The target is the small ribosomal subunit protein bS6 from the Terrabacteria group.

Target sequence: MRKYETVFIVNPDLDDEATEAVVEKILDTINNTKGEVVKADKWGTKKLAYEVQDYKAGYYTVVNFKGEAETVDELERVYRITDTILKFLILKDEE

Starting nanobody, numbered sequentially along the chain: DVQLQASGGGSVQAGGSLRLSCVASQNISDFLVLGWYRQVPGSQRERVALIIFDVPNYAGSVEGRFTISRDNAKNSIYLQMNNLKPEDSAVYYCRAGRERIYWGQGTQVTVSS

Computed backbone of the complex, before any changes:
Amino acid sequence: MRKYETVFIVNPDLDDEATEAVVEKILDTINNTKGEVVKADKWGTKKLAYEVQDYKAGYYTVVNFKGEAETVDELERVYRITDTILKFLILKDEE
Amino acid sequence: DVQLQASGGGSVQAGGSLRLSCVASQNISDFLVLGWYRQVPGSQRERVALIIFDVPNYAGSVEGRFTISRDNAKNSIYLQMNNLKPEDSAVYYCRAGRERIYWGQGTQVTVSS
């Protein structure tokens, strides 16, 4: 397994329950593809430096995980098709 | 590869200030995740402050006392630490991410009461 960090921004207009569901969907994607969530940091709603899809704010979550190539591929796919995710980044962490 | 060189640590009395610097070996303007972690011996590294998509975020224990900044012209990331407390004593590591995360060497901060 290889170490990764992912950051994603959720639509700030969702209520708490809907926001948590989006975050859980991302964590489940990792766990269901031979990955392992190490840590999930929920930063909450932050003002954006620039508008993203006409939003001026977003709910930030940072996740550290371990996974395989298939983990990252599926995570990218899920990010691209999940309309409530405004922006994301996946970074390889060391090694 | 990108190399990060952290500096500015030292010993200071409680209530004092320090400014940490982290110089990158290449341009950092396209780095989207960058900031500072710290580690006390026997513990995992903990987040202190990160700039993500140009938005700073701080651990609750340092909010209002620490300020993260970047200077792209100097390829540098800074951490201004004010009103330091003994609990802030740790090795501080800078990091920066583009396609992957690059870590700097630590710089020791020691705060005496």
């Amino acid at each position: 397994m290889r170490k990764y960090e992912t950051v994603f921004i959720v639509n700030p207009d969702l209520d708490d329950e809907a926001t948590e569901a989006v975050v859980e969907k991302i964590l489940d994607t990792i766990n269901n593809t031979k990955g392992e969530v190490v840590k999930a940091d929920k930063w909450g709603t932050k003002k954006l430096a620039y508008e993203v899809q006409d939003y001026k704010a977003g709910y930030y979550t940072v996740v550290n995980f371990k996974g395989e190539a298939e983990t990252v591929d599926e995570l990218e796919r899920v990010y691209r098709i999940t309309d409530t995710i405004l922006k994301f980044l996946i970074l390889k962490d060391e090694e | 590869d990108v190399q990060l060189q952290a500096s500015g640590g030292g010993s200071v009395q409680a209530g004092g200030s320090l400014r940490l610097s982290c110089v990158a070996s290449q341009n950092i303007s396209d780095f989207l995740v960058l900031g500072w972690y710290r580690q006390v011996p026997g513990s995992q590294r903990e987040r202190v402050a990160l700039i993500i998509f140009d938005v700073p975020n701080y651990a609750g224990s340092v909010e209002g006392r620490f300020t993260i900044s970047r200077d792209n012209a100097k390829n540098s990331i800074y951490l201004q630490m004010n009103n330091l407390k003994p609990e802030d004593s740790a090795v501080y590591y800078c990091r920066a991410g583009r396609e992957r995360i690059y870590w700097g060497q630590g710089t020791q901060v020691t705060v005496s009461s």

Every structure and outcome here comes from computation, and none has been measured.

We begin with V55W, in the nanobody's CDR2, where valine rests against the target's L48, A49 and Y60. The mutation is predicted to weaken binding. Tryptophan keeps those partners and adds a hydrogen bond to the backbone of target K47, but the binder's W103 loses its bond to target D93. Accommodating the ring may shift the whole nanobody. We keep the parent, our best design so far.

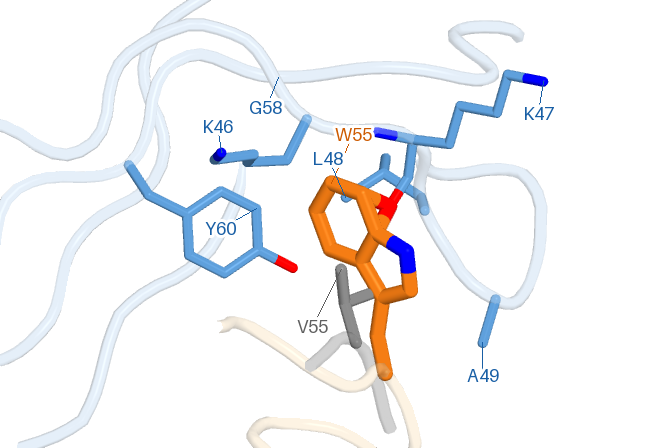
V55W beside target K47, L48, A49 and Y60, with the old side chain gray, the new one orange and the target blue. Dashes in these pictures mark polar contacts in a single prediction; a bond that most other predictions lack is treated as absent in the text.

Next comes L32F/R95N/G97P/E99D. In CDR1, L32 lies against target L89. In CDR3, R95 forms a salt bridge with target E5, G97 grazes target L91, and E99 pairs its backbone with that of target K92. Predicted binding weakens, so we drop the set. P97 meets L91 and D99 preserves the backbone pairing, but F32 makes only glancing contact and N95 gives up the bridge. We cannot single out a cause.

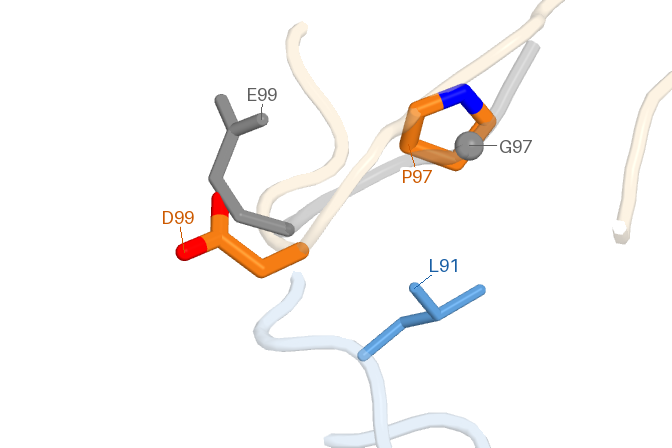
E99D and G97P, shown with target L91.

Now R95P changes only the arginine that pairs with target E5. Predicted binding is essentially unchanged, and the parent stays. Proline has no lasting contact, but the binder's framework finds some: Y37 hydrogen-bonds to target E5, and R45 pairs with target E95. These may offset the lost bridge.

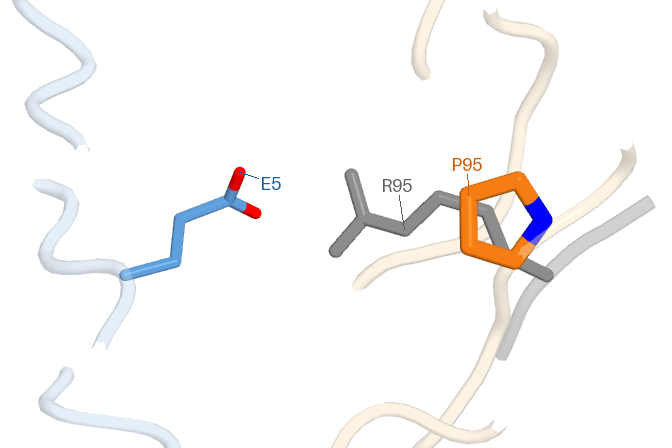
R95P, shown with target E5.

With L32T, a small polar residue replaces the CDR1 leucine that leans on target L89. This is predicted to strengthen binding, and it becomes the parent. Threonine hardly reaches L89, but the binder's V33 now does, and the backbone of its I52 hydrogen-bonds to target Y60. Perhaps the smaller side chain lets both loops settle closer.

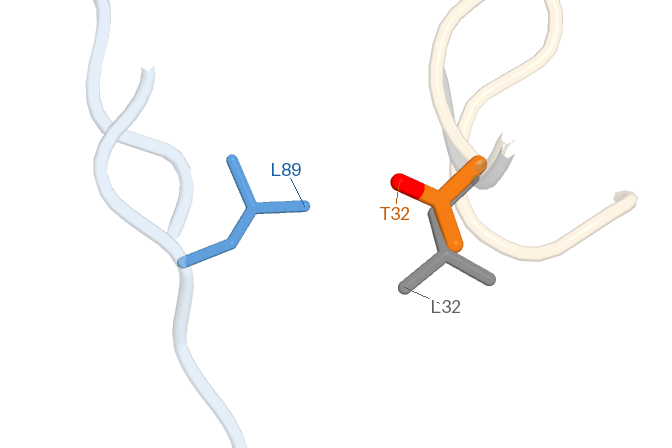
L32T beside target L89.

The following trial is L50P/I52L/V55G/R98W. In CDR2, L50 touches target W43, I52 sits among target V7, W43 and Y60, and V55 now lies against target K46, L48 and Y60. R98 in CDR3 only brushes target L91. The combination is predicted to weaken binding greatly and is discarded. L52 loses Y60, G55 holds nothing steadily, and W98 adds little. A loosened CDR2 is plausible, though the mutations cannot be separated here.

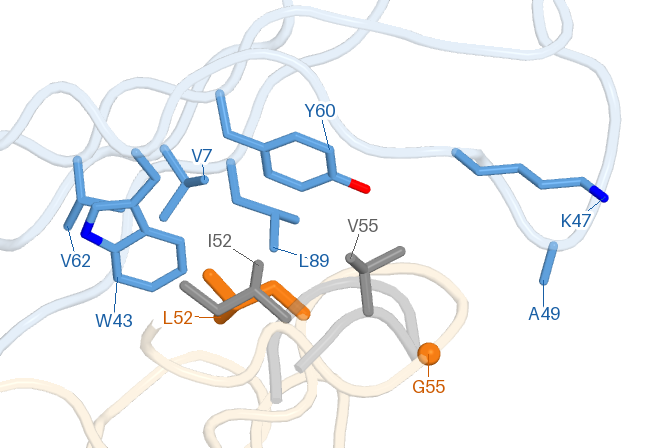
I52L and V55G, with target V7, W43, A49 and Y60.

F53W enlarges a CDR2 ring that contacts the target's I9, K87 and L89. Binding is predicted to strengthen, so we carry it forward. Tryptophan retains those neighbors and extends to target V7, Y60 and F88. The broader ring probably covers nonpolar surface that phenylalanine left exposed.

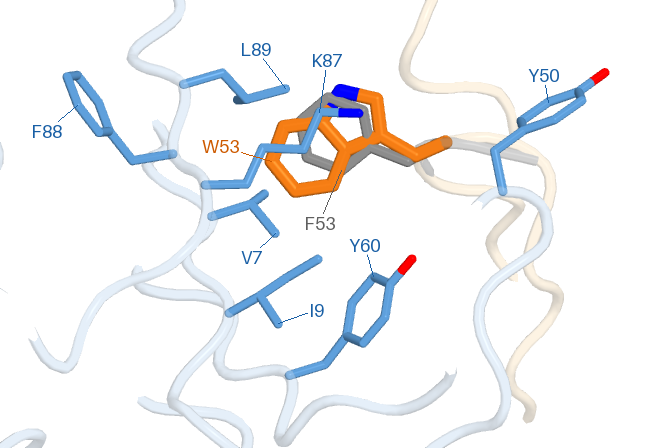
F53W among target V7, I9, Y60, K87, F88 and L89.

Then we have V55F/R95A/G97A/I101S. V55 touches target K46, L48 and Y60, R95 pairs with target E5, and G97 skims target L91. I101, in CDR3, nestles against target E5, L91 and D93 while bonding backbone to backbone with K92. Predicted binding weakens sharply, and the parent stands. A97 gains contact with L91, but F55 leaves Y60, A95 cannot make the bridge, and S101 keeps only a hydrogen bond to the K92 backbone. Losses in both loops may add up.

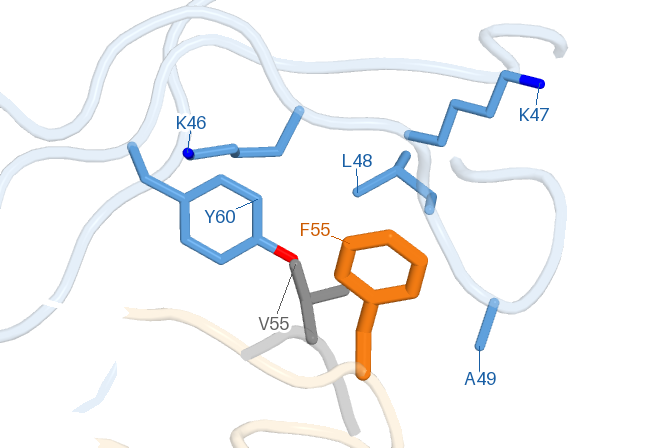
V55F beside target K46, K47, L48, A49 and Y60.

T32L/I52L/W53F/V55A restores two starting residues and alters two others. T32 is at the edge of target L89, while I52, W53 and V55 all touch target Y60 and their respective neighbors around it. The set is predicted to weaken binding substantially, so it goes no further. L52 loses target W43 and the hydrogen bond to Y60, F53 falls short of Y60, and A55 only grazes the surface. The shared grip around that tyrosine seems to suffer, though no one mutation can be blamed.

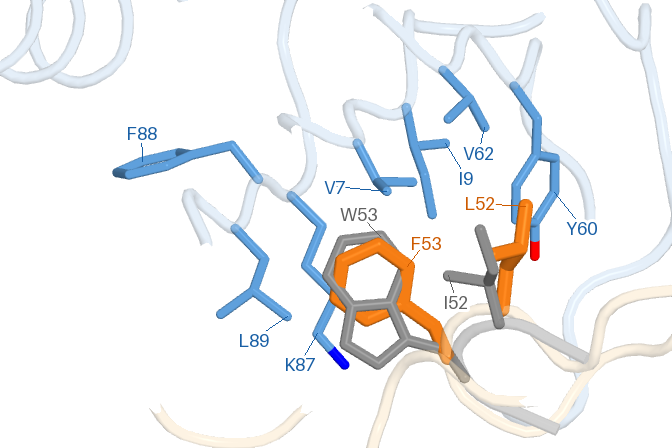
W53F and I52L, with target V7, I9, Y60 and L89.

G97K puts a long, charged side chain in CDR3, where glycine just brushes target L91. It is predicted to weaken binding severely, and we leave it behind. No reliable bound arrangement emerges, so there are no new contacts to read. Lysine may be too large or too polar beside that leucine.

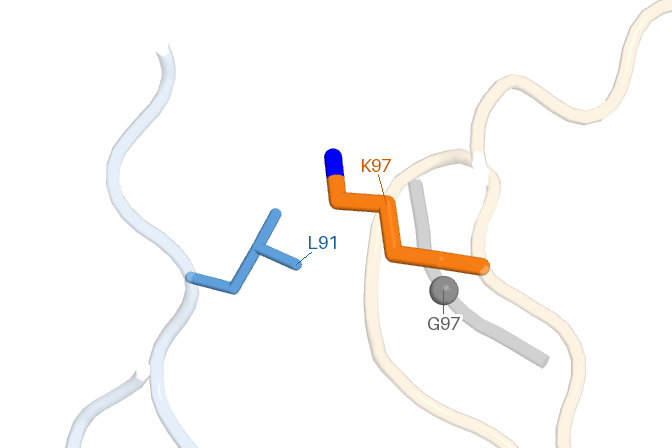
G97K near target L91.

R95N now appears alone, replacing the salt-bridge partner of target E5 with a short amide. Predicted binding weakens, and arginine stays. N95 has no persistent contact. The binder's Y37 and R47 take up E5, while its W53 loses target Y60 and its V55 loses target K46. Since proline was tolerated in an earlier parent, these wider shifts may matter more than the missing bridge.

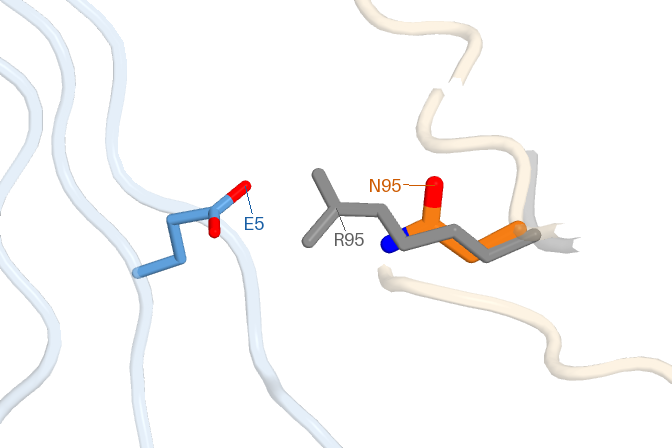
R95N, shown with target E5.

Our next trial is I52V/D54G/N57D/R100I. In CDR2, I52 contacts target V7, W43 and Y60, D54 grazes target A49 and Y50, and N57 hydrogen-bonds to target W43. In CDR3, R100 lies along target K92. Together the mutations are predicted to strengthen binding, giving us a new parent. V52 keeps isoleucine's partners, D57 forms a salt bridge with target K46, and the backbone of the binder's P56 bonds to that same lysine. I100 rests on target E94. Adding a negative charge beside one lysine and removing a positive charge beside another makes chemical sense, but the credit belongs to the set.

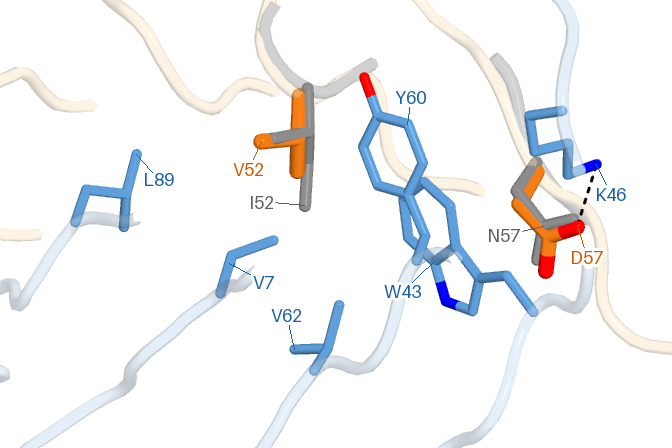
I52V and N57D, with target V7, W43, K46 and Y60.

W53F revisits the ring spanning target V7, I9, Y60, K87, F88 and L89. The model predicts weaker binding, so tryptophan remains. Phenylalanine gives up V7, Y60 and F88, mirroring the earlier gain and supporting the idea that this patch suits a broad ring.

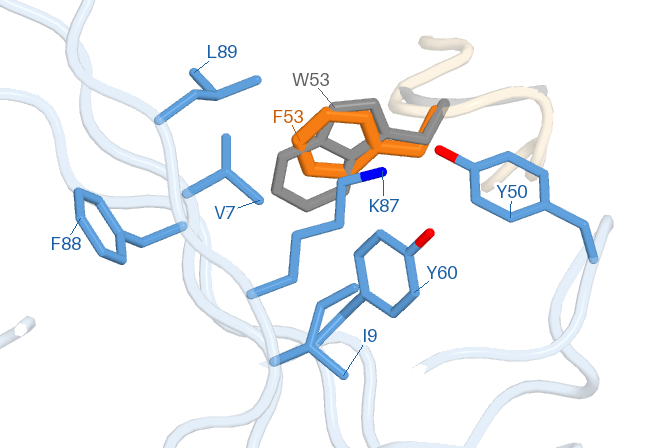
W53F among target V7, I9, Y60, K87, F88 and L89.

W53Y offers that same largely nonpolar patch a ring with a hydroxyl. It is predicted to weaken binding and is set aside. Tyrosine hydrogen-bonds to the backbone of target F88, but packs against only K87 and L89. The polar bond apparently cannot repay the lost coverage.

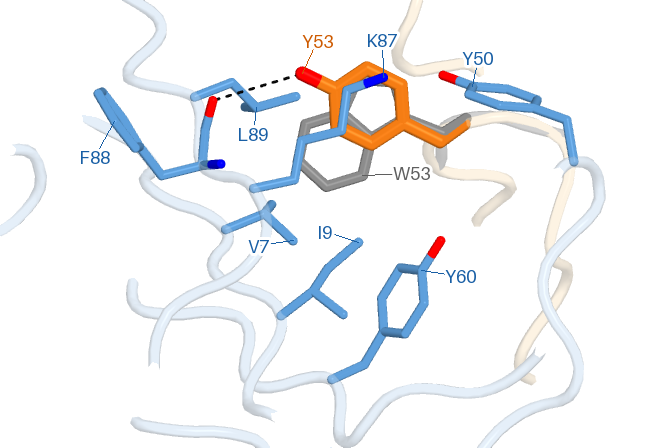
W53Y among target V7, I9, Y60, K87, F88 and L89.

Back in CDR3, R95F puts an aromatic ring in place of the arginine paired with target E5. Predicted binding is weaker, and the parent is retained. Phenylalanine scarcely reaches target E5 or L91, and the binder's I101 loses E5 too. The binder's Y37 again bonds to E5, as it did with proline and asparagine, so that bond alone does not explain which replacements are tolerated.

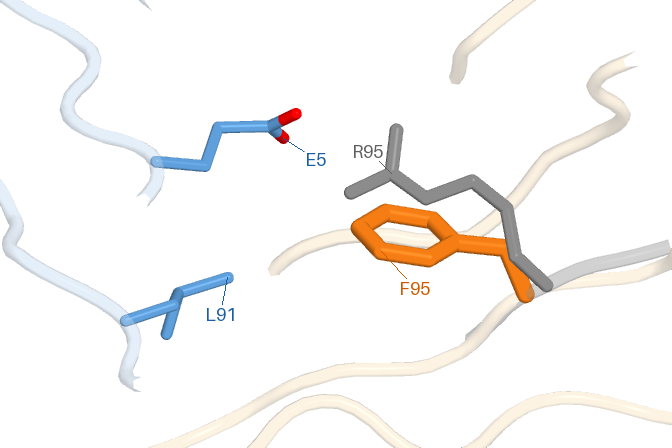
R95F beside target E5 and L91.

I28V shortens a CDR1 side chain with no steady hold on the target. It leaves predicted binding about the same and is not adopted. Valine also stays clear of the target, which probably explains why the change matters so little.

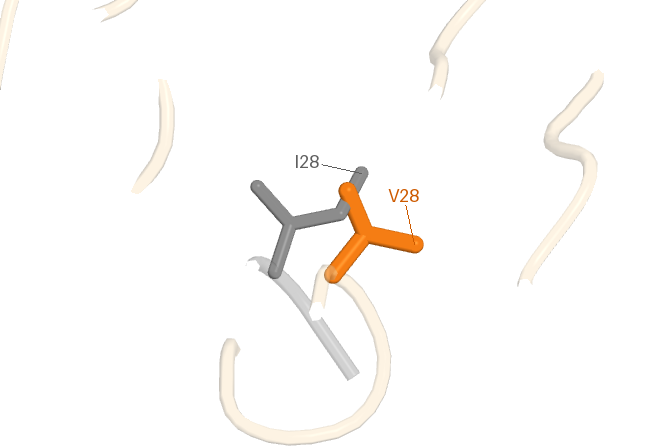
I28V, with no target residue close enough to be drawn.

V55G, by itself this time, removes the side chain lying against target K46, L48 and Y60. Binding is predicted to weaken greatly, so we keep valine. Glycine merely brushes target A49. The binder's V52 also lets go of target Y60, and its P56 loses the bond to target K46. Valine likely braces the loop as well as covering the surface.

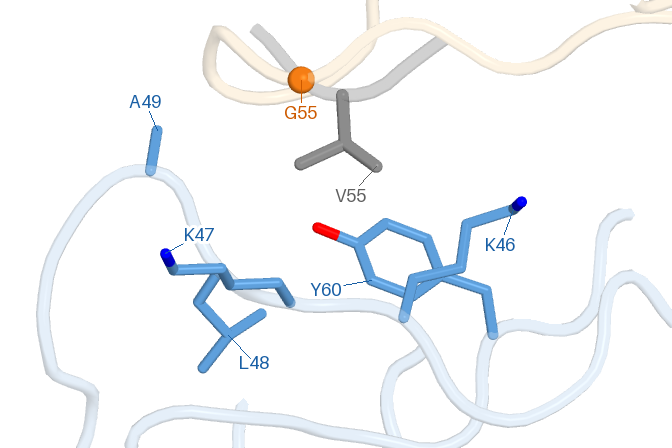
V55G beside target K46, L48, A49 and Y60.

I101W enlarges the CDR3 residue that fits against target E5, L91 and D93 and pairs with the K92 backbone. The prediction is a steep weakening of binding, and isoleucine stays. Tryptophan loses D93 but keeps the rest, while the binder's P56 loses its bond to target K46. Crowding is possible, but the contacts do not explain so large an effect.

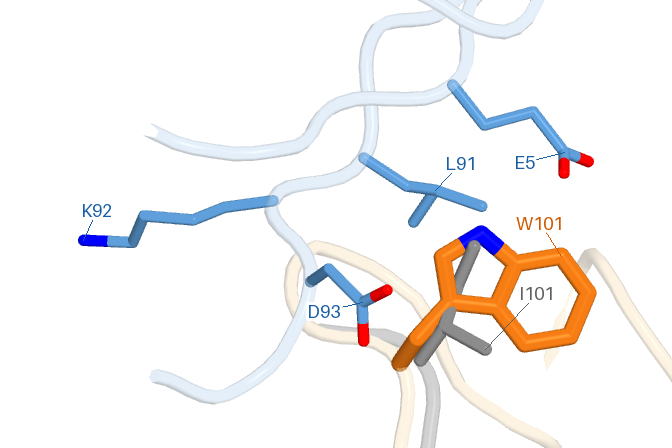
I101W with target E5, L91, K92 and D93.

V55P places a rigid ring of similar size where valine meets target K46, L48 and Y60. This is predicted to weaken binding markedly, and the parent is kept. Proline only skims target K47. The binder's W53 gains a backbone bond to target A49, but its V52 loses target W43 and its P56 loses target K46. Proline probably reshapes the loop, so similar size is not enough.

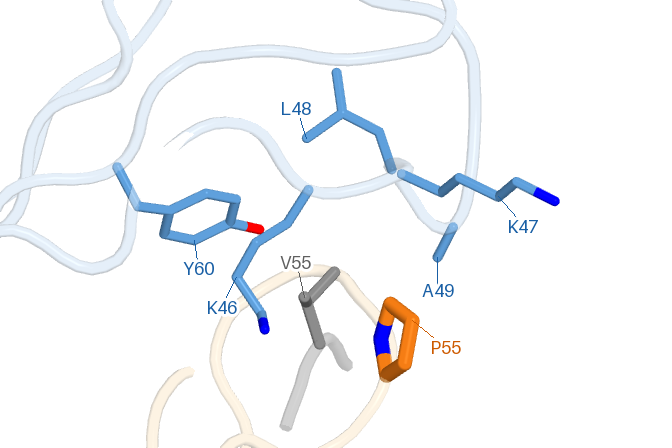
V55P beside target K46, K47, L48, A49 and Y60.

V33W/V52M/R98L/I101K reaches into every CDR. V33 touches target L91, V52 sits among target V7, W43 and Y60, R98 grazes target L91, and I101 contacts target E5, L91, K92 and D93. Predicted binding weakens drastically, and the set is dropped. The model finds no dependable placement for the nanobody. Added bulk or a buried charge could be responsible, but we have no contacts to tell us.

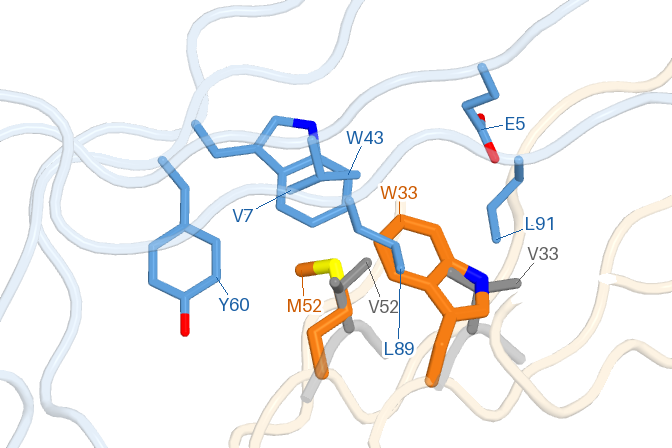
V52M and V33W, with target V7, W43, Y60, L89 and L91.

The best design overall therefore carries L32T, F53W and I52V/D54G/N57D/R100I. It is predicted to bind far more strongly than the starting nanobody, and its modelled interface is confident.

Final sequence: DVQLQASGGGSVQAGGSLRLSCVASQNISDFTVLGWYRQVPGSQRERVALIVWGVPDYAGSVEGRFTISRDNAKNSIYLQMNNLKPEDSAVYYCRAGREIIYWGQGTQVTVSS

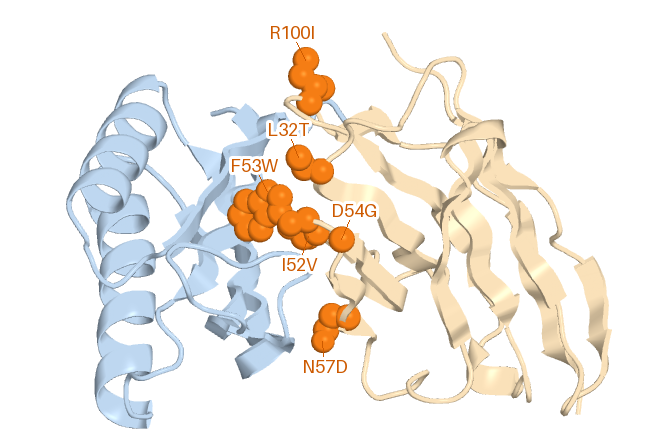
The final complex, with the target pale blue, the binder pale orange and side chains that differ from the start as orange spheres.

So what does this target want? The predictions favor close nonpolar coverage of its strands, led by CDR2. At binder position 53 they favor tryptophan over phenylalanine or tyrosine, reaching from target V7 and I9 to Y60 and L89. At 55 they favor valine against target K46, L48 and Y60. Valine or isoleucine fits at 52, and L50 helps cover target W43.

On the CDR3 side, the favored design has isoleucine at 101 against target L91, with the backbones of 99 and 101 pairing with target K92. In CDR1, V33 also covers target L91, and threonine is preferred to leucine at 32. Salt bridges complete the modelled interface: binder R45 with target E95, R47 with D41, D57 with K46, and R95 with E5. Aspartate at 57 has support only as part of a set, and arginine at 95 fares better than asparagine or phenylalanine, although proline matched it in an earlier parent.

The predictions argue against glycine, proline or tryptophan at 55, lysine at 97, and tryptophan at 101. Extra bulk is favored at 53, where there appears to be open surface to cover, while the compact residues at 55, 97 and 101 are best left as they are.